# A nanobody against Death on curing protein

This site on Death on curing protein, from Enterobacterales, posed a mixed chemical problem. Its helices and loops placed aliphatic and aromatic side chains beside arginines, a lysine and a glutamate, so a binder had to cover nonpolar surface while leaving charged groups access to water or a partner.

Target sequence: MIYFLSSQDIIGIHQRMIVAYGGLAGYADPGRIESMATRILNRHIYEGEDDIYILAAAYLLAIARGHCFNDANKRTAFASTALFLRRNGILLRFSPIHEQLTVSAAQGSLDVWHIAEALKQST

Starting nanobody (VHH): EVQLVESGGGLVQPGGSLRLSCAASGFSVSKYAHSWVRQAPGKGLEWIGRISPKGSVKYNPSLESLVTISRDNSKNTLYLQMNSLRAEDTATYYCARITGMPFEIDDVLIYWGQGTTVTVSS

The predicted pose of the binder on its target:
């Protein structure tokens, strides 16, 4: 059984990132966050994606690039990805590449497969 | 044992000033970063600023000219000075201790105070 994040989980993580590290709270379109979370769930349920690292990379990419929030999208993206992996029994080790990985994802310079491999190398 | 207690809230007239205090116990304020945040009635949280363990401060740019965050390590207390208060500054104000860094594996742990209410009304 794979445990997915709800939109409420991601919104809560964002609030924590704003409280902890600053930025403009909130989001322009709550439906965008819900739709993004649903699309990742549907990759597993309807498209047969079983690779936990591909699903984790989907969260990182979607949140970092998707402009789901007014601010703190990169911090929220990584924290959400780490939570998804932990909820499924996988603990990332600290790596200085995680910030750069998230920045590259936000810029559109990495695909889901490259992100997934980088996450896997950090376990 | 970790505790943060805000005080200094109350009723203030528009244009007035107010200094809020956040008394810490169970830890040294100089060892952690702290944020001040506020929540107006019926609204979401708004980040005001953060003071680092070394004492450097970052502010919400929309509030930077109106607020000053400081710390007195000998009293183990954080402060929020607010000036030129307006009705929209009516809110509950919280201080929060922050443990963790962005992009770290460990959970970011936030220890909240109970809040102190500021009402700006003529």
């Amino acid at each position: 059984m794979i445990y997915f994040l709800s939109s409420q989980d991601i919104i809560g993580i964002h609030q924590r990132m704003i409280v902890a590290y600053g930025g403009l709270a909130g989001y322009a379109d709550p439906g965008r966050i819900e739709s993004m979370a649903t699309r990742i769930l549907n990759r597993h349920i309807y498209e047969g994606e079983d690779d936990i690292y591909i699903l984790a990379a989907a969260y990182l990419l979607a949140i970092a690039r998707g402009h789901c929030f007014n601010d703190a999208n990169k911090r929220t993206a990584f924290a959400s990805t780490a939570l998804f992996l932990r909820r499924n029994g996988i603990l990332l080790r600290f790596s200085p590449i995680h910030e750069q990985l998230t920045v590259s994802a936000a810029q559109g310079s990495l695909d889901v497969w490259h992100i997934a491999e980088a996450l896997k190398q950090s376990t | 044992e970790v505790q943060l207690v805000e005080s200094g809230g109350g009723l203030v007239q528009p244009g007035g000033s107010l200094r809020l205090s956040c008394a810490a116990s169970g830890f040294s304020v100089s060892k952690y970063a702290h944020s001040w945040v506020r929540q107006a009635p019926g609204k979401g949280l708004e980040w005001i600023g953060r003071i680092s363990p070394k004492g450097s401060v970052k502010y919400n740019p929309s509030l930077e000219s109106l607020v000053t965050i400081s710390r007195d390590n000998s009293k183990n207390t954080l402060y929020l000075q607010m000036n030129s208060l307006r009705a929209e500054d009516t809110a509950t104000y919280y201080c929060a201790r922050i443990t963790g860094m962005p992009f770290e594996i460990d959970d970011v742990l936030i220890y909240w105070g109970q809040g102190t209410t500021v009402t700006v009304s003529s």

All structures and binding outcomes here were computed, and none was measured. Residues are numbered sequentially along each chain, not by an antibody scheme.

In the starting design, binder Ser35, Val37, Trp47, Ile98, Ile110 and Trp112 gathered around target Val19. The binder's CDR3 loop ran past target Tyr21 and reached the surface around target Phe78 and Phe94. Each design was made from the running best and compared with it.

## The middle of CDR3

Changing Glu104 to Asp and Asp106 to Tyr, both in CDR3, gave a better predicted binder, which became the running best. Glu104 had rested against target Phe94, whereas the shorter Asp only grazed Phe78 and Phe94. Position 106 made no lasting contact in either form. Binder Val108 traded target Tyr21 for Ala20, and binder Asp107 lost its salt bridge to target Arg86. These contacts did not explain the gain.

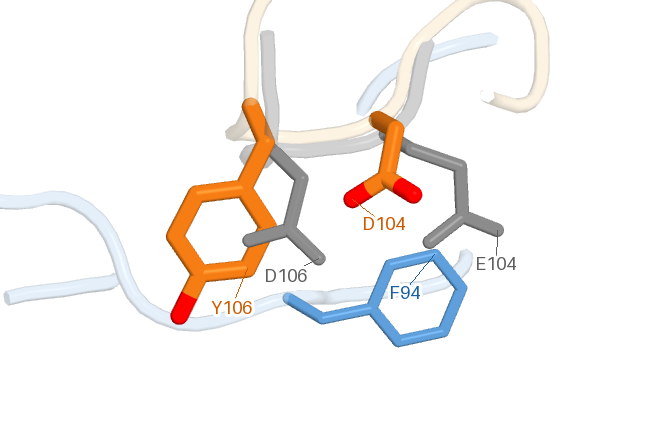
Glu104 to Asp and Asp106 to Tyr near target Phe94, with old side chains gray, new ones orange and target residues blue. Dashes in these pictures mark polar contacts in a single prediction; the text follows the consensus of the predictions, so the two can differ.

Lys31 to Asp in CDR1, with Ile105 to Pro in CDR3, was predicted to be harmful and was not kept. Neither residue at 31 engaged the target steadily. Pro105 retained the backbone hydrogen bond to target Arg86 and the packing against Leu92 and Phe94, exchanging Arg93 for Phe78. Elsewhere, binder Ile98 left target Val19, binder Met101 lost its backbone hydrogen bond to target Tyr21, and binder Asp107 lost a salt bridge to target Arg16. Either change could have been responsible.

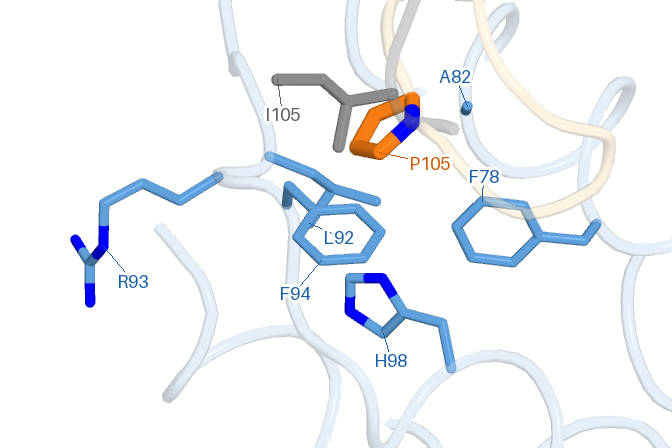
Ile105 to Pro among target Phe78, Leu92, Arg93 and Phe94.

Pro102 to Gly in CDR3 made a poorer predicted binder. The proline had lain against target Tyr21 and Arg75, while glycine held no stable contact. The backbone hydrogen bonds from binder Gly100 and Met101 to Tyr21 disappeared, and binder Phe103 left target Lys74, although the salt bridge to target Arg86 returned. The ring probably both supplied contact surface and positioned its neighbours, and Pro102 stayed.

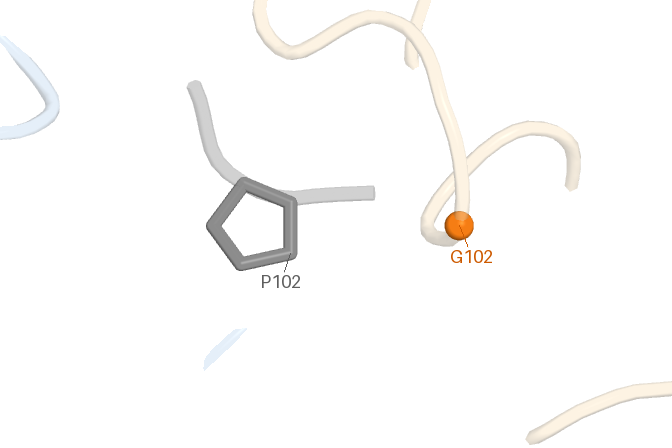
Pro102 to Gly, with the old binder laid onto the new pose and no target residue near enough to draw.

## Around target Val19 and Phe78

Ile110 to Asp, late in CDR3, was predicted to be very harmful. Isoleucine had packed against target Arg16 and Val19, and with aspartate the binder could not be placed reliably. Although a carboxylate can pair with arginine, losing nonpolar cover for the valine probably cost more.

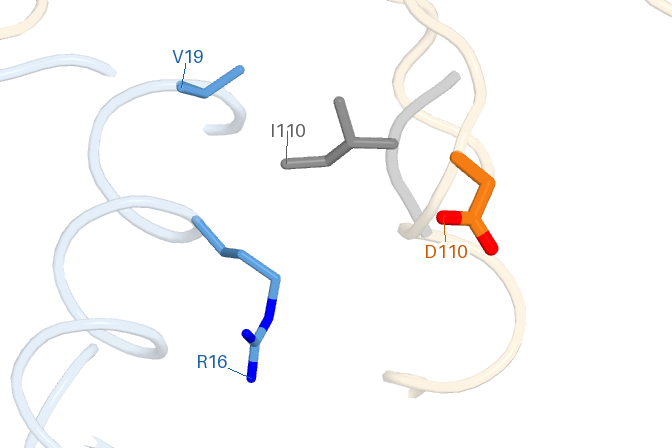
Ile110 to Asp, laid onto the earlier pose beside target Arg16 and Val19.

With Ser35 changed to Ile in CDR1, the design was a far poorer predicted binder. Serine had hydrogen-bonded to the backbone of target Val19, and the variant yielded no trustworthy complex. Isoleucine lacks the hydroxyl, and its branched side chain may also have crowded the target helix.

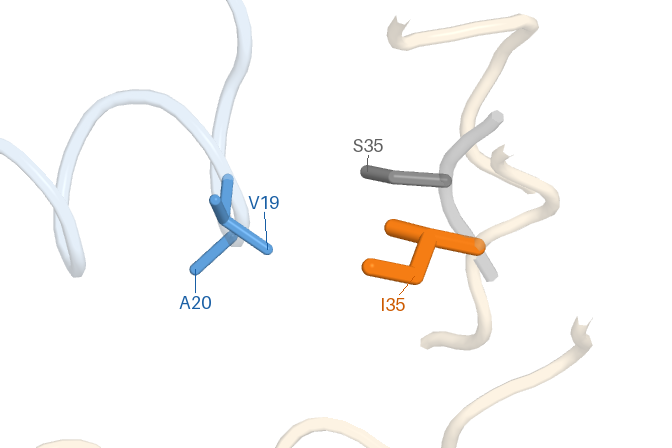
Ser35 to Ile beside target Val19 and Ala20.

Phe103 to Tyr in CDR3 was predicted to be strongly harmful. Phenylalanine had sat among target Lys74, Arg75, Phe78, Glu99 and Thr102. In a shifted pose, tyrosine lay against target Phe78, Leu92, Arg93, Phe94 and His98, hydrogen-bonding to His98 and the Ser95 backbone. The hydrogen bond from binder Ser35 slipped from target Val19 to Ala20, and that from binder Arg50 slipped from target Ala20 to Tyr21. The original pocket apparently could not accommodate the added hydroxyl, and the new bonds did not compensate.

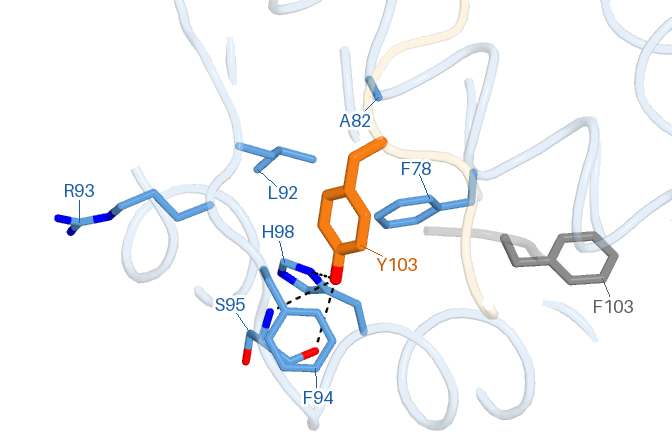
Phe103 to Tyr near target Phe78, Phe94, Ser95 and His98, with the old binder laid onto the new pose.

Pairing Val108 to Thr with Ile110 to Glu in CDR3 produced a much poorer predicted binder. Val108 had touched target Arg16, Met17 and Ala20, next to where Ile110 covered target Val19. No dependable pose remained. Both changes made this nonpolar patch more polar, a plausible cause, but their shares could not be separated.

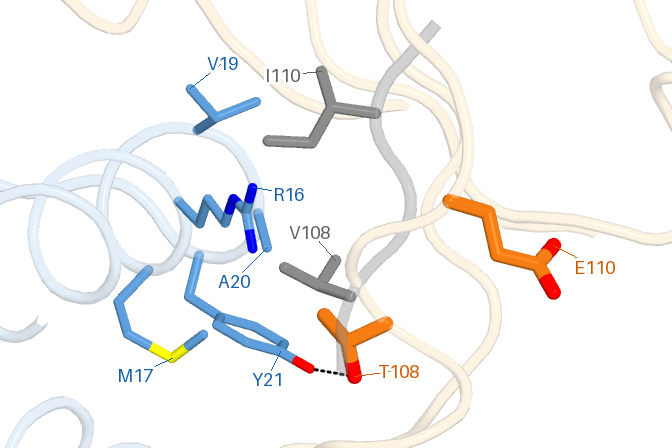
Val108 to Thr and Ile110 to Glu against target Arg16, Met17, Val19, Ala20 and Tyr21.

Arg50 to Lys in CDR2 and Ile110 to Asn were together predicted to be very harmful. Arg50 had bonded to the backbone of target Ala20 and leaned on Tyr21, but the variant's placement was uncertain. The shorter lysine may have missed that bond, or even an uncharged polar residue at 110 may have suited target Val19 badly.

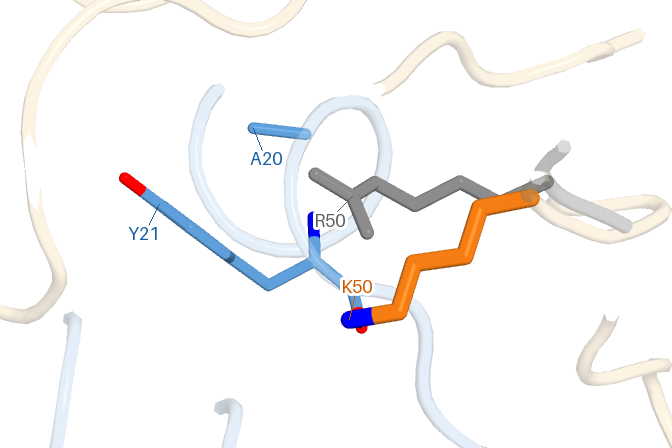
Arg50 to Lys beside target Ala20 and Tyr21.

The design combining Ser35 to Lys with Ile110 to Glu was a far poorer predicted binder. It put charges at positions that had hydrogen-bonded to or packed against target Val19, and no credible complex emerged. Burying charge there was probably costly. None of the designs in this section displaced the running best.

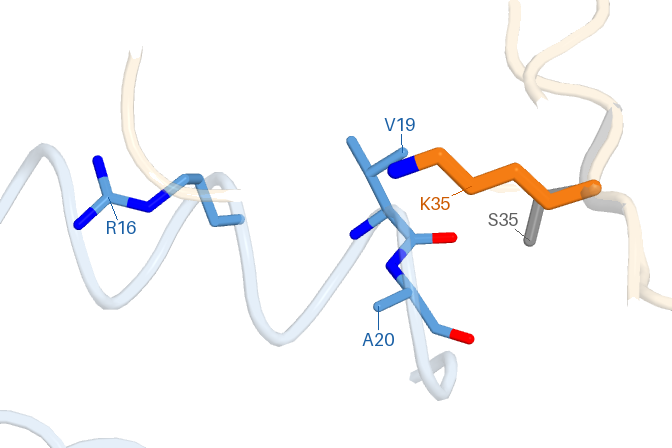
Ser35 to Lys, laid onto the earlier pose near target Arg16, Val19 and Ala20.

## CDR3 from base to tip

Ala96 to Pro at the base of CDR3, together with Ile105 to Pro, was predicted to be helpful, and both changes were carried forward. Position 96 only brushed target Val19 before and after, while binder Trp47 lost its contact with that valine. Pro105 preserved isoleucine's contacts with target Arg86, Leu92, Arg93 and Phe94, and added Phe78. Proline restricts the backbone, so the pair may have steadied the loop. Since Pro105 had also appeared in a poorer design alongside Asp31, the accompanying change seemed to matter, and neither proline could be credited alone.

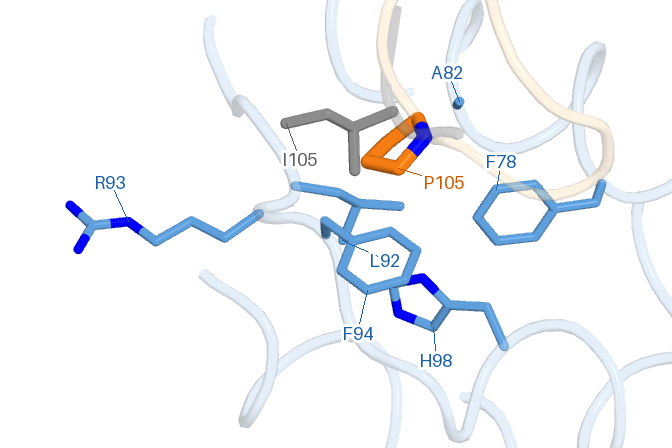
Ile105 to Pro facing target Phe78, Leu92, Arg93 and Phe94.

Changing Phe103 to Trp and Pro105 to Phe gave a poorer predicted binder. Tryptophan reached the same target residues as phenylalanine had. Phe105 still touched target Leu92 and Arg93 but lost Phe78, Phe94 and the backbone bond to Arg86. The visible losses pointed to position 105, though tryptophan's bulk could also have contributed.

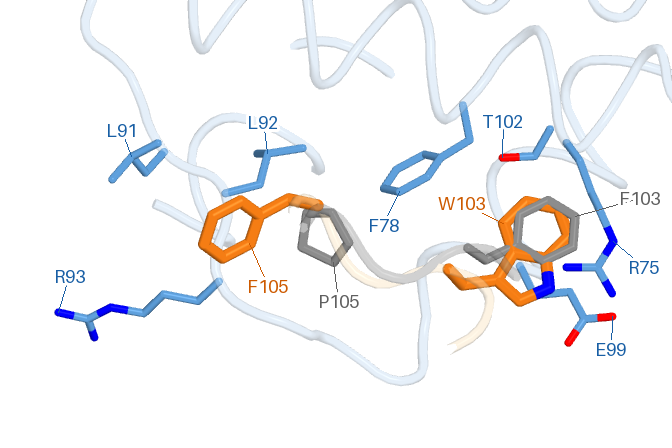
Phe103 to Trp and Pro105 to Phe among target Arg75, Phe78, Leu92, Arg93, Glu99 and Thr102.

Gly100 to Glu with Phe103 to Asn, both in CDR3, was predicted to be harmful. Glu100 hydrogen-bonded to and packed against target Tyr21, replacing glycine's backbone bond, but Asn103 left the pocket and merely skimmed target Phe94. Binder Met101 and Pro102 lost contact with Tyr21, and binder Pro105 lost its bond to target Arg86. New packing by binder Trp47 and Tyr106 apparently could not offset these losses.

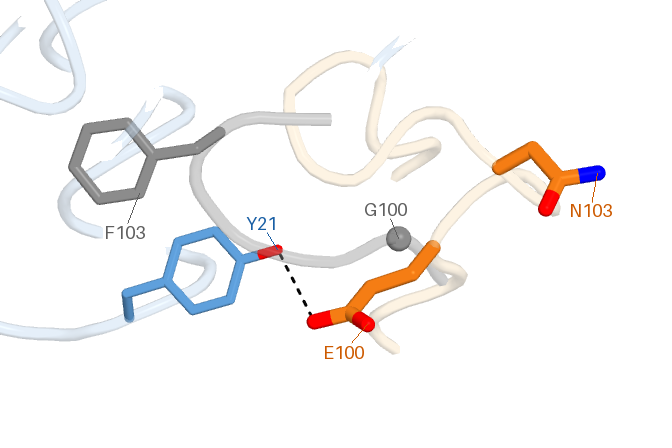
Gly100 to Glu and Phe103 to Asn with target Tyr21, the old binder laid onto the new pose.

Arg50 to Phe plus Phe103 to Lys made a far poorer predicted binder. Phe50 could not donate arginine's hydrogen bond and scarcely reached target Ala20. Lys103 lay against target Phe94, outside the pocket, perhaps repelled by target Lys74 and Arg75. The binder's backbone bonds to target Tyr21 and Arg86 also vanished. The running best kept Arg50 and Phe103.

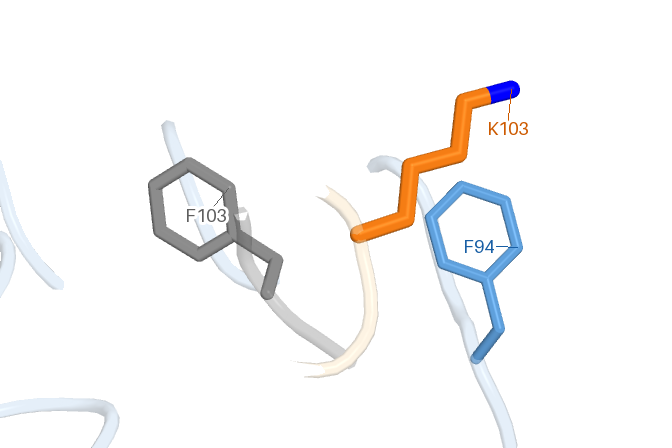
Phe103 to Lys near target Phe94, with the old binder laid onto the new pose.

## Beside target Arg86 and Tyr21

Asp107 to Pro in CDR3 was predicted to be helpful and joined the running best. By this stage the aspartate made only glancing contact with target Arg86, whereas proline packed against it, and binder Asp104 settled onto target Phe94. Exchanging a little-used charge for a rigid nonpolar ring probably improved the local fit.

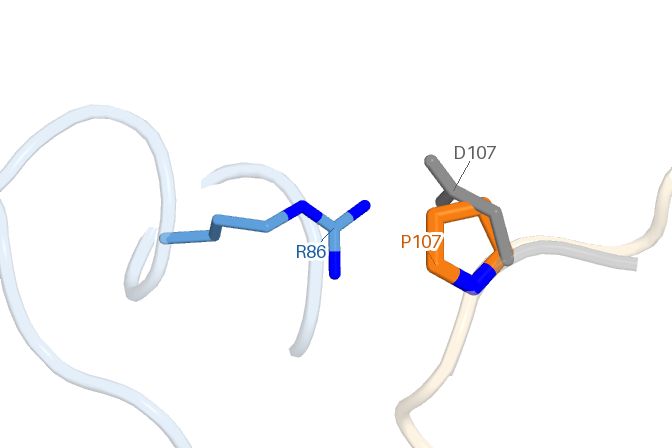
Asp107 to Pro beside target Arg86.

Met101 to Phe in CDR3 was predicted to be harmless but brought no clear gain, so methionine stayed. Both residues hydrogen-bonded to target Tyr21 through their backbone, which suggested that the side chain mattered little.

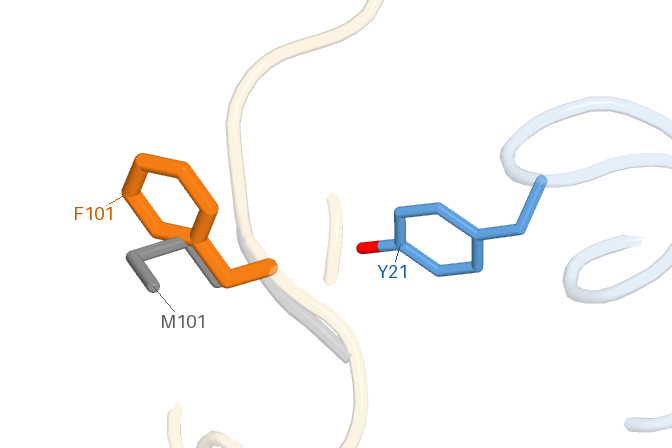
Met101 to Phe beside target Tyr21.

## The whole interface

The best design overall carried Ala96 to Pro, Glu104 to Asp, Ile105 to Pro, Asp106 to Tyr and Asp107 to Pro. It was a far better predicted binder than the start, with a confidently modelled interface.

Final sequence: EVQLVESGGGLVQPGGSLRLSCAASGFSVSKYAHSWVRQAPGKGLEWIGRISPKGSVKYNPSLESLVTISRDNSKNTLYLQMNSLRAEDTATYYCPRITGMPFDPYPVLIYWGQGTTVTVSS

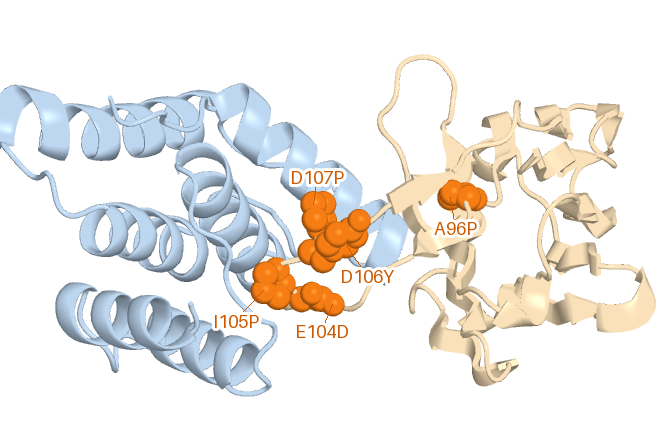
The final complex, with the target pale blue, the binder pale orange and side chains that differ from the start as orange spheres.

Around target Val19, the predictions favored a small hydrogen-bonding serine at binder position 35 and a nonpolar isoleucine at 110. They also supported keeping binder Arg50 and Val108, although neither was changed alone. In CDR3 they favored Pro102 against target Tyr21, backbone hydrogen bonds from 100 and 101, and phenylalanine at 103 in the pocket by target Phe78. Proline was favored at 107, and at 96 and 105 as a pair, while Asp104 and Tyr106 were likewise tested only together. On these predictions, the things to avoid were bulk at 35, polar or charged residues at 110, glycine at 102, and a hydroxylated, larger or polar replacement for Phe103.